Side-chain replacements in a minibinder for a Solirubrobacter receiver domain

Let us begin with a tryptophan. It sits on a helix of our target, a response regulator receiver domain-containing protein from Solirubrobacter, where it forms a hydrophobic patch with neighbouring phenylalanines and a leucine. Facing that patch is a 64-residue minibinder made of two helices joined by a loop.

Here is the target: MGIRVFHCDDSEAFTRLVAFWLADYDDIVHAGQAHTAQGALEALAGTEADVVLLDTLGKPGDDTLLRAIREVAPGVKVIVYSGYVRLMQEGALGEGADAYLEKGDDDGPLIEAIRKVVA

And here is the starting binder: PSEGERMADKHRRRKAPMDEILQAYLVYLANSRLIPSEESLRIMRESEARMAELFAQLEAVTAE

A model of the two together, with the target as the first chain:
Amino acid sequence: MGIRVFHCDDSEAFTRLVAFWLADYDDIVHAGQAHTAQGALEALAGTEADVVLLDTLGKPGDDTLLRAIREVAPGVKVIVYSGYVRLMQEGALGEGADAYLEKGDDDGPLIEAIRKVVA
Amino acid sequence: PSEGERMADKHRRRKAPMDEILQAYLVYLANSRLIPSEESLRIMRESEARMAELFAQLEAVTAE
């Protein structure tokens, strides 16, 4: 069984793109996705995931969702996966993410980050 | 036909919609890097809608 990746991002289209990217890798499994904080927490309570990709949902200094994720899915690795401006506006979410990755134009850095955080 | 040829044909059918999806994604990405404005948010919504339409087309092809 591969690395189980759950994706929380408010863009349905981007979550579908990421699911498509992950499908090309035999050691990675798309475990599910959610487009709201509540949807993510509900899904993660019933889903076994090794990694959560978390788009910061835009509130300054707000690590509430990150903390809630760790409560419902203890031991999960969290990659903050967000656009450059959102990362700069919120500051590094240094209070618990295992990695921070800017959204880019291809899947390579994402796959590398996923493999690294579970290594 | 060989398994390699069948897999290559399936990838070619998926590649064309994916090229358009990636183009729309790049527009979305560029605008997501800006401080939000009415225009940048509109472009992001339009790009998302375009991606969703293309993914629906891709899924319909692969379901046949």

All the structures and outcomes here are computed predictions, untested by experiment. At the start, the binder's first helix runs past target Phe20 and Trp21 to the loop around Gly104, while its second helix meets target Ala13, Arg16, Leu17 and Phe20. Each trial makes one or more replacements in the best design so far, which we call the parent.

Trial 1. We start with Ile21Leu, Tyr28His and Phe55Tyr together. On the first helix, Ile21 grazes target Leu17, and Tyr28 grazes target Ser11 and Lys103; on the second, Phe55 rests against target Arg16 and Leu17. Bearing these replacements, the binder is predicted to bind less strongly, so we keep the parent. The variant cannot be placed reliably on the target. A hydroxyl at position 55 may be awkward in hydrophobic surroundings, but we cannot separate that from the other changes.

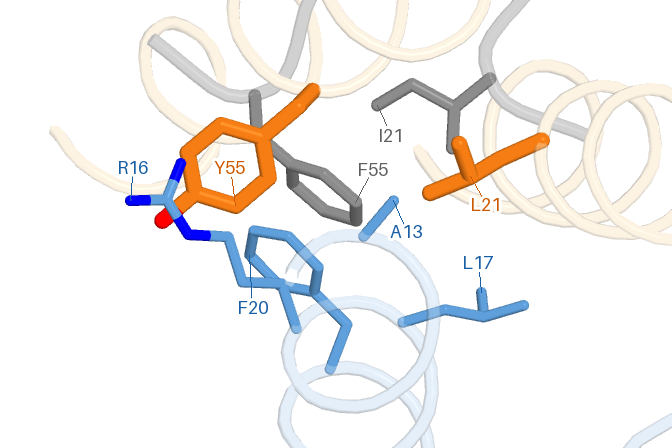
Phe55Tyr and Ile21Leu, with old side chains in gray, new ones in orange, and target Ala13, Arg16, Leu17 and Phe20 in blue. Only one of the repeated predictions is pictured each time, with dashes for its possible hydrogen bonds; only those that persist from model to model count as bonds in the text.

Trial 2. Glu48Leu replaces a second-helix glutamate that hydrogen-bonds to target Ser11. The computed verdict is an equivalent binder, and the parent stays. Leucine cannot make that bond and only brushes target Ser11 and Ala13. The bond therefore seems to be worth little, as is common where water can take a partner's place.

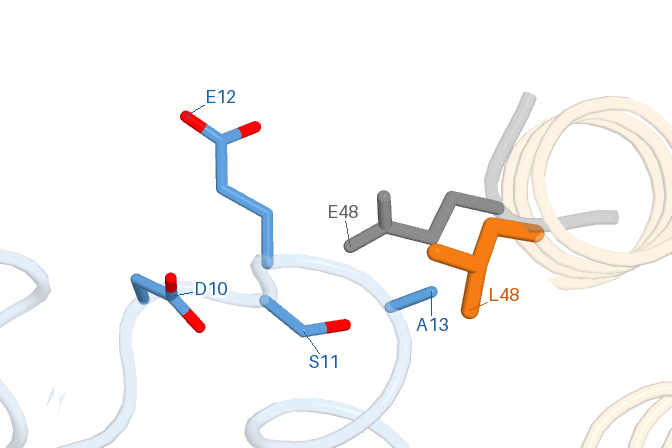
Glu48Leu beside target Asp10, Ser11, Glu12 and Ala13.

Trial 3. Now take Tyr28Phe, Phe55Trp and Ala56Pro. Tyr28 lightly touches target Ser11 and Lys103, Phe55 lies against target Arg16 and Leu17, and Ala56 just reaches that same arginine. For predicted binding, the combination is harmful, and it is dropped. No dependable bound arrangement emerges. Proline can disrupt a helix and tryptophan needs extra room, so both are suspects, though neither is tested alone.

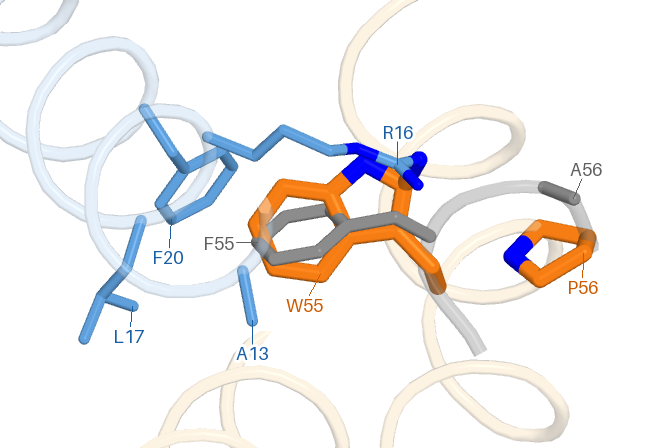
Phe55Trp and Ala56Pro with target Ala13, Arg16, Leu17 and Phe20.

Trial 4. Arg14Leu, Ile35Lys and Ala56Val alter the first helix, the loop and the second helix respectively. Arg14 leans on target Phe20, Ile35 has no lasting target contact, and Ala56 skims target Arg16. With these replacements, the binder is expected to bind more weakly, and the parent stands. Its position on the target becomes uncertain, so contacts cannot tell us which change is responsible.

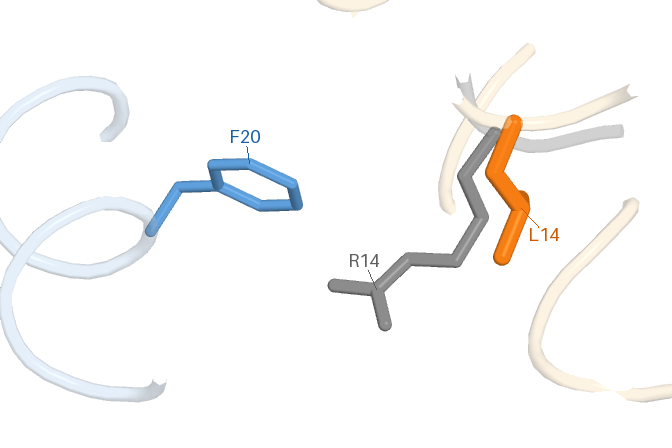
Arg14Leu near target Phe20, with the variant laid onto the parent's pose.

Trial 5. Consider Tyr25Met, Glu48Tyr and Leu58Val. Tyr25, on the first helix, nestles among target Phe14, Leu17, Trp21 and Gly104 and hydrogen-bonds to that glycine's backbone. Glu48 bonds to target Ser11, and Leu58, on the second helix, meets target Phe20. The predicted verdict is a severely impaired binder, which we leave behind. There is no trustworthy placement to inspect. Methionine has neither tyrosine's ring nor its hydroxyl, and valine is shorter than leucine, so lost packing is plausible, but any of the three replacements could contribute.

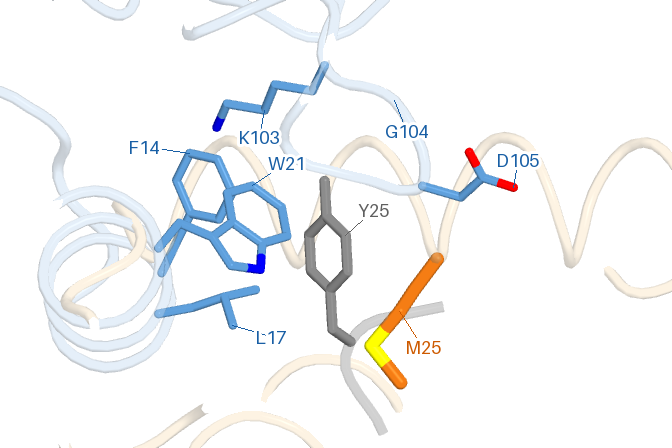
Tyr25Met among target Phe14, Leu17, Trp21 and Gly104, with the variant laid onto the parent's pose.

Trial 6. Ala56Gly removes a methyl group that just reaches target Arg16. For modelled binding, this is inconsequential, and we keep alanine. Glycine makes a similarly faint contact with the arginine, which suggests that the methyl adds little to the interface.

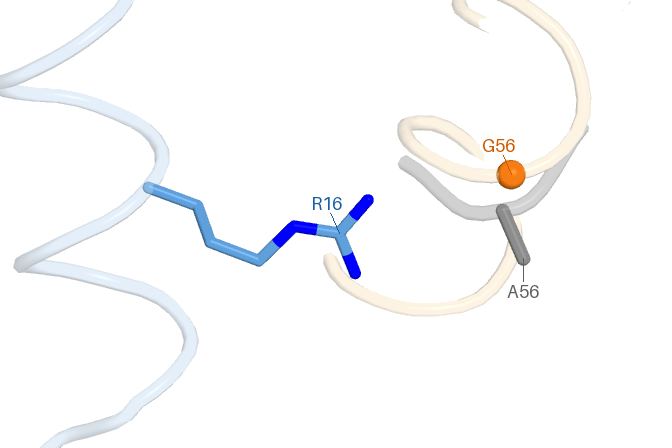
Ala56Gly next to target Arg16.

Trial 7. Phe55Leu exchanges the ring lying against target Arg16 and Leu17 for a smaller, branched side chain. Bearing this replacement, the binder is predicted to bind more strongly, and it becomes the parent. Leu55 contacts target Ala13, Arg16 and Phe20, and the whole binder shifts. On the first helix, Arg14 gains a salt bridge to target Asp24, and Met18 settles against target Leu17 and Trp21. In exchange, Tyr25 loses its contact with target Leu17 and its hydrogen bond to target Gly104, while binder Leu26 leaves target Asp105. The gain may owe more to this reseating than to leucine's own contacts.

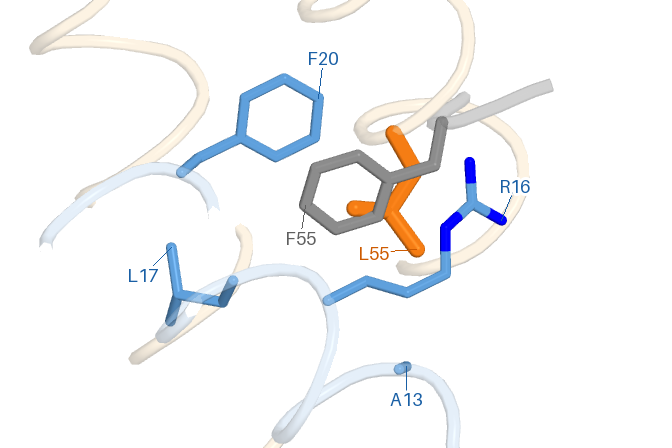
Phe55Leu with target Ala13, Arg16, Leu17 and Phe20.

Trial 8. Lys15Arg keeps the positive charge of a first-helix residue that grazes target Asp106. The computed verdict is an improved binder, and we carry it forward. Arg15 forms a salt bridge with target Asp107. Arginine reaches a little farther than lysine and offers a flat array of hydrogen-bond donors, which probably helps it engage that carboxylate.

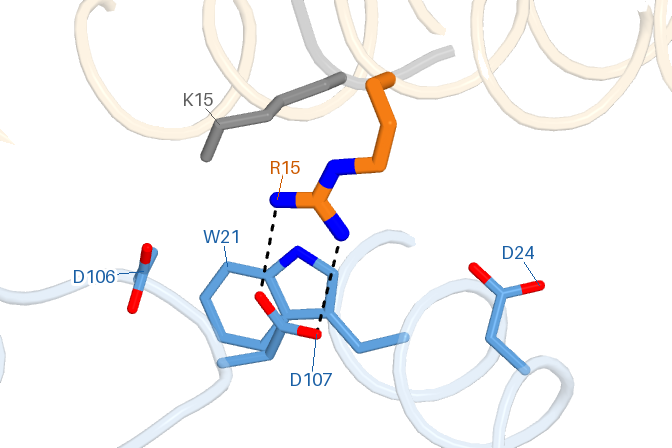
Lys15Arg with target Trp21, Asp24, Asp106 and Asp107.

Trial 9. Ala52Asp puts an acid on the second helix, where alanine makes no persistent contact with the target. For predicted binding, this is very harmful, so alanine stays. The variant has no reliable placement, and the contacts do not explain the loss. Perhaps a charge is poorly accommodated so near the binder's hydrophobic Met51 and Leu55, or perhaps aspartate weakens the helix.

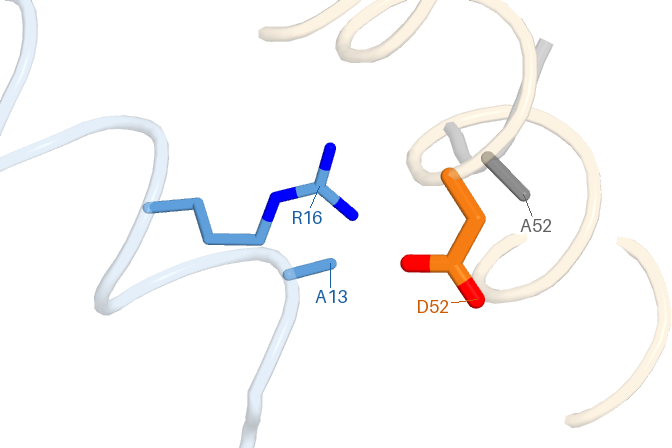
Ala52Asp near target Ala13 and Arg16.

Trial 10. Arg14His replaces the arginine that now forms a salt bridge with target Asp24. Carrying histidine, the binder is expected to bind far less strongly, and the parent is retained. His14 keeps no steady hold on the target. It is shorter and mostly uncharged at neutral pH, so the missing salt bridge is the likely cause.

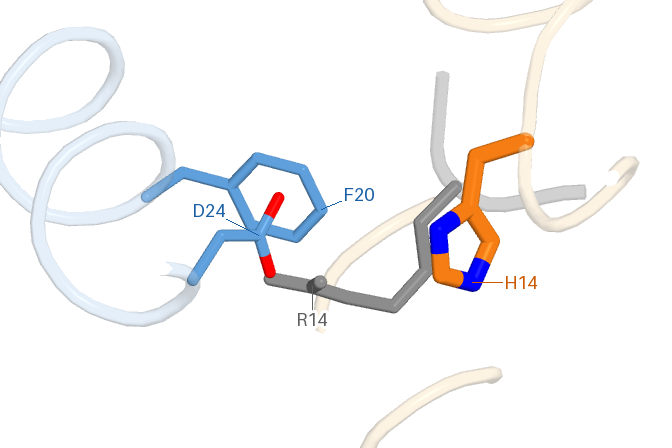
Arg14His with target Phe20 and Asp24.

Trial 11. Tyr25Arg changes a residue that, in this parent, lies against target Phe14 and Lys103 and hydrogen-bonds to the lysine. The predicted verdict is a greatly impaired binder, so we keep tyrosine. The variant finds no convincing seat on the target. We can infer that this spot suits an aromatic ring, and that a positive charge fits badly between a phenylalanine and a lysine.

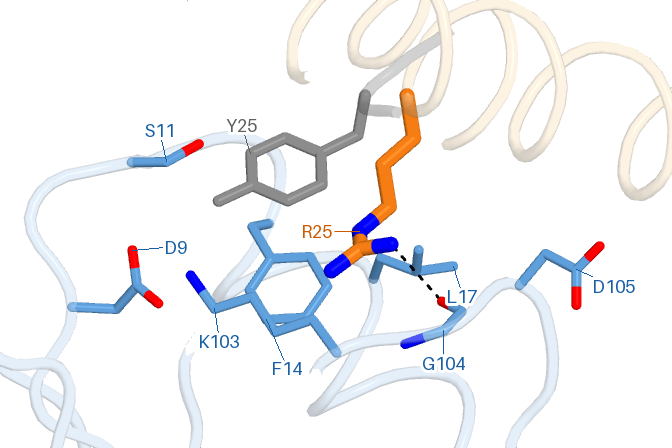
Tyr25Arg with target residues including Phe14, Leu17, Lys103 and Gly104.

Trial 12. Pro17Leu, Arg33His and Leu55Phe arrive together. On the binder's first helix, Pro17 has no regular target contact, while Arg33 hydrogen-bonds to the backbone of target Gly83 and leans on target Tyr84. Leu55 touches target Ala13, Arg16 and Phe20. For modelled binding, the set is beneficial, and all three replacements enter the parent. Neither the binder's new Leu17 nor its His33 engages the target steadily, while Phe55 keeps leucine's partners and adds target Leu17. Elsewhere, binder Arg15 gains a salt bridge to target Asp24, and binder Thr62 loses touch with target Phe20. Notice that we have reversed the replacement from trial 7. The ring may fit better in the shifted binder, or removing proline may steady the first helix; this trial cannot apportion the credit.

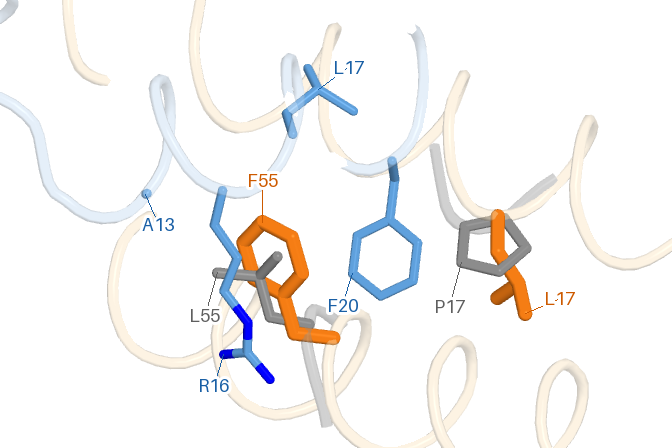
Leu55Phe and Pro17Leu in the binder, with target Ala13, Arg16, Leu17 and Phe20.

Trial 13. His33Arg restores arginine where histidine has no lasting target partner. Bearing this replacement, the binder is predicted to bind with about the same strength, so histidine remains. Arg33 regains the hydrogen bond to the backbone of target Gly83 and rests against that glycine and target Tyr84. These contacts apparently add little, which suggests that the previous gain comes from Pro17Leu, Leu55Phe or both.

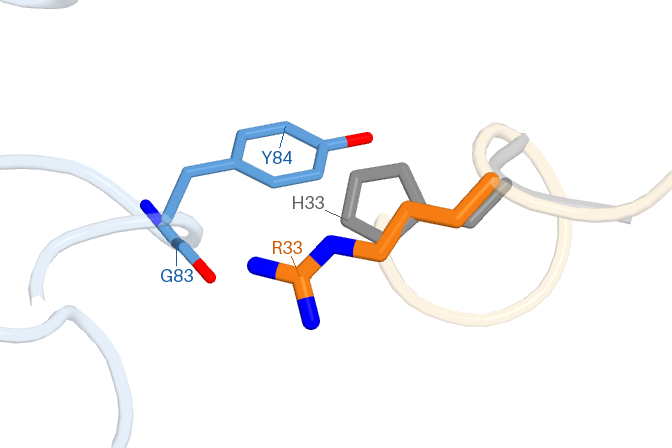
His33Arg with target Gly83 and Tyr84.

Trial 14. Leu34Lys changes a residue in the binder's loop that makes no sustained target contact. The computed verdict is an equivalent binder, and the parent is unchanged. Lysine finds no partner either, presumably because this position is too far from the target for its chemistry to matter.

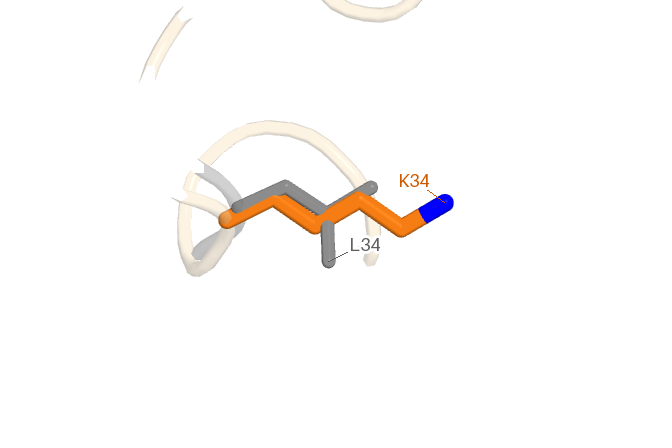
Leu34Lys, with no target residue close enough to be drawn.

Trial 15. Leu29Val shortens a first-helix side chain that lies against target Lys103. For predicted binding, the replacement makes little difference, and leucine stays. Valine no longer holds the contact, so this bit of packing against the target's loop appears dispensable.

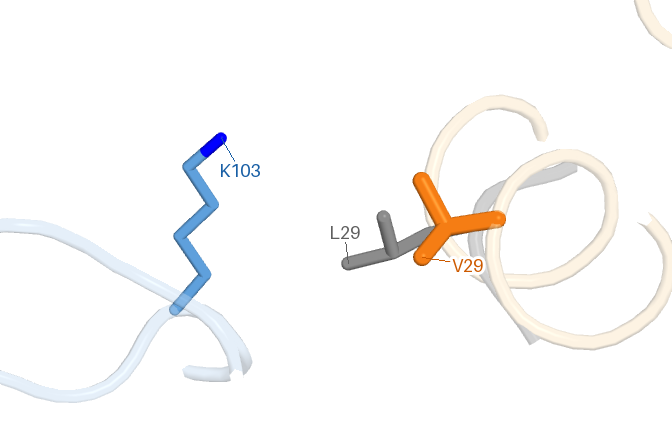
Leu29Val beside target Lys103.

Trial 16. Glu59Val replaces a second-helix glutamate that forms a salt bridge with target Arg16. With valine there, the binder is expected to bind about as strongly as before, and we keep the parent. Val59 only brushes target Arg16 and Phe20. Either the bridge is worth little, or those faint contacts make up for it.

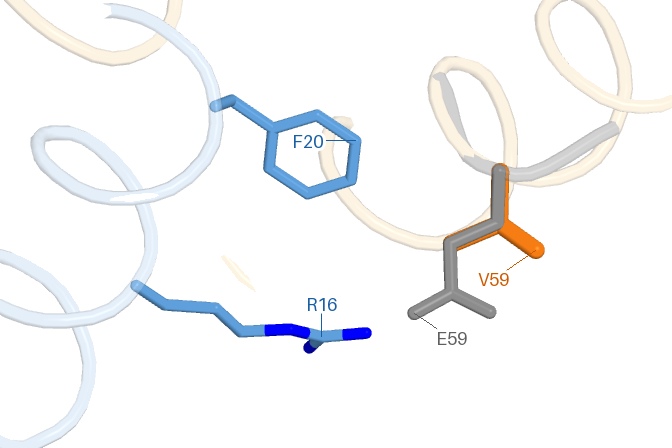
Glu59Val with target Arg16 and Phe20.

Trial 17. Met51Ile puts a branched side chain where methionine rests on target Ala13. The modelled verdict is a comparable binder, and methionine is retained. Isoleucine makes just a glancing contact with the alanine, so close packing here seems optional, at least while the residue stays hydrophobic.

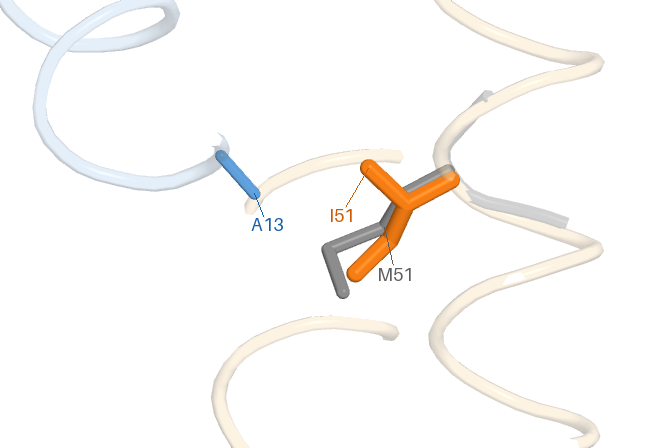
Met51Ile next to target Ala13.

Trial 18. Glu59Lys reverses the charge of the glutamate paired with target Arg16. For predicted binding, this is inconsequential, and the parent stands. Lys59 has no stable target contact and may simply turn toward water. Taken with the valine result, this argues that the salt bridge itself contributes little.

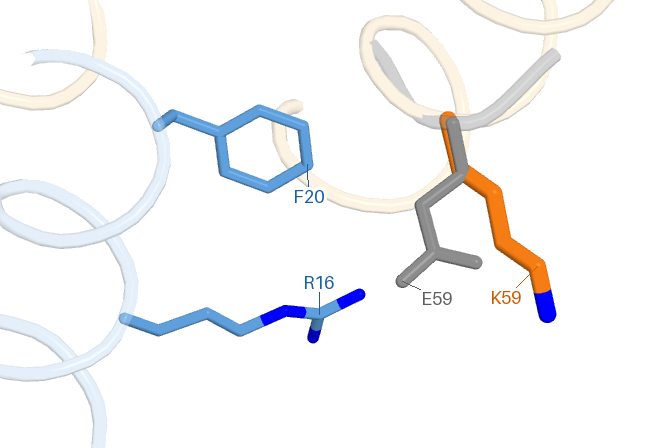
Glu59Lys with target Arg16 and Phe20.

Trial 19. Gln57Arg adds a positive charge on the second helix, at a position with no consistent target contact. Bearing this replacement, the binder is predicted to bind with essentially unchanged strength, so glutamine stays. Arginine also remains unengaged, probably because it points away from the interface.

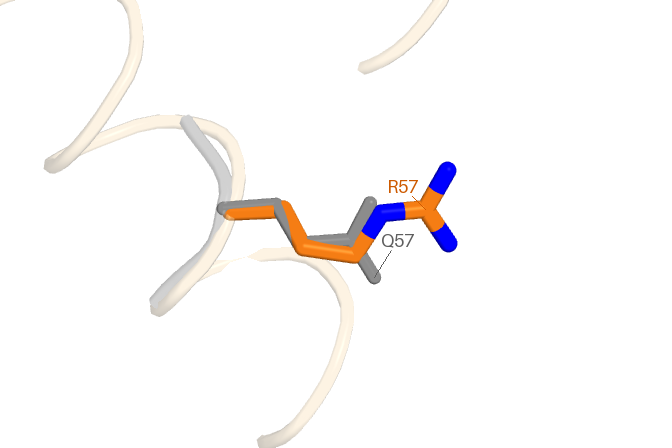
Gln57Arg, with no target residue near enough to be shown.

The best design overall is thus the one from trial 12, which is predicted to bind far better than the start and has a confidently modelled interface. It carries Lys15Arg, Pro17Leu and Arg33His, with position 55 back at phenylalanine.

Here is its sequence: PSEGERMADKHRRRRALMDEILQAYLVYLANSHLIPSEESLRIMRESEARMAELFAQLEAVTAE

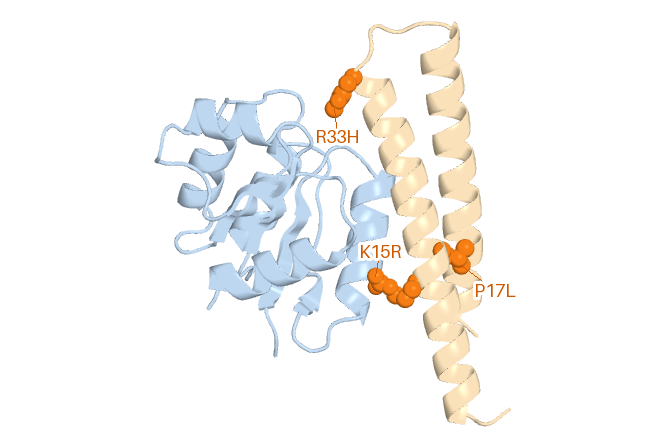
The whole final complex, with the target in pale blue, the binder in pale orange, and side chains that differ from the start as orange spheres.

So what does this target want from a binder? The predictions favor hydrophobic cover for its helical patch. Binder Met18, Ile21 and Leu22 gather around target Leu17, with Met18 and Leu22 also reaching target Trp21, and binder Phe55 and Leu58 meet target Phe20. Of these binder positions, only 55 is varied alone, and both leucine and phenylalanine appear there in improved designs. Beside the patch, the predictions favor tyrosine at binder position 25, offering a ring to target Phe14 and a hydrogen bond to target Lys103.

They also favor arginines at binder positions 14 and 15, long enough to reach target Asp24 and Asp107. Other polar contacts appear to count for much less, since those made from binder positions 33, 48 and 59 can each be lost with little predicted effect.

The clearest things to avoid, by these predictions, are histidine at binder position 14, arginine at 25 and aspartate at 52, where alanine is preferred even though it has no steady contact with the target.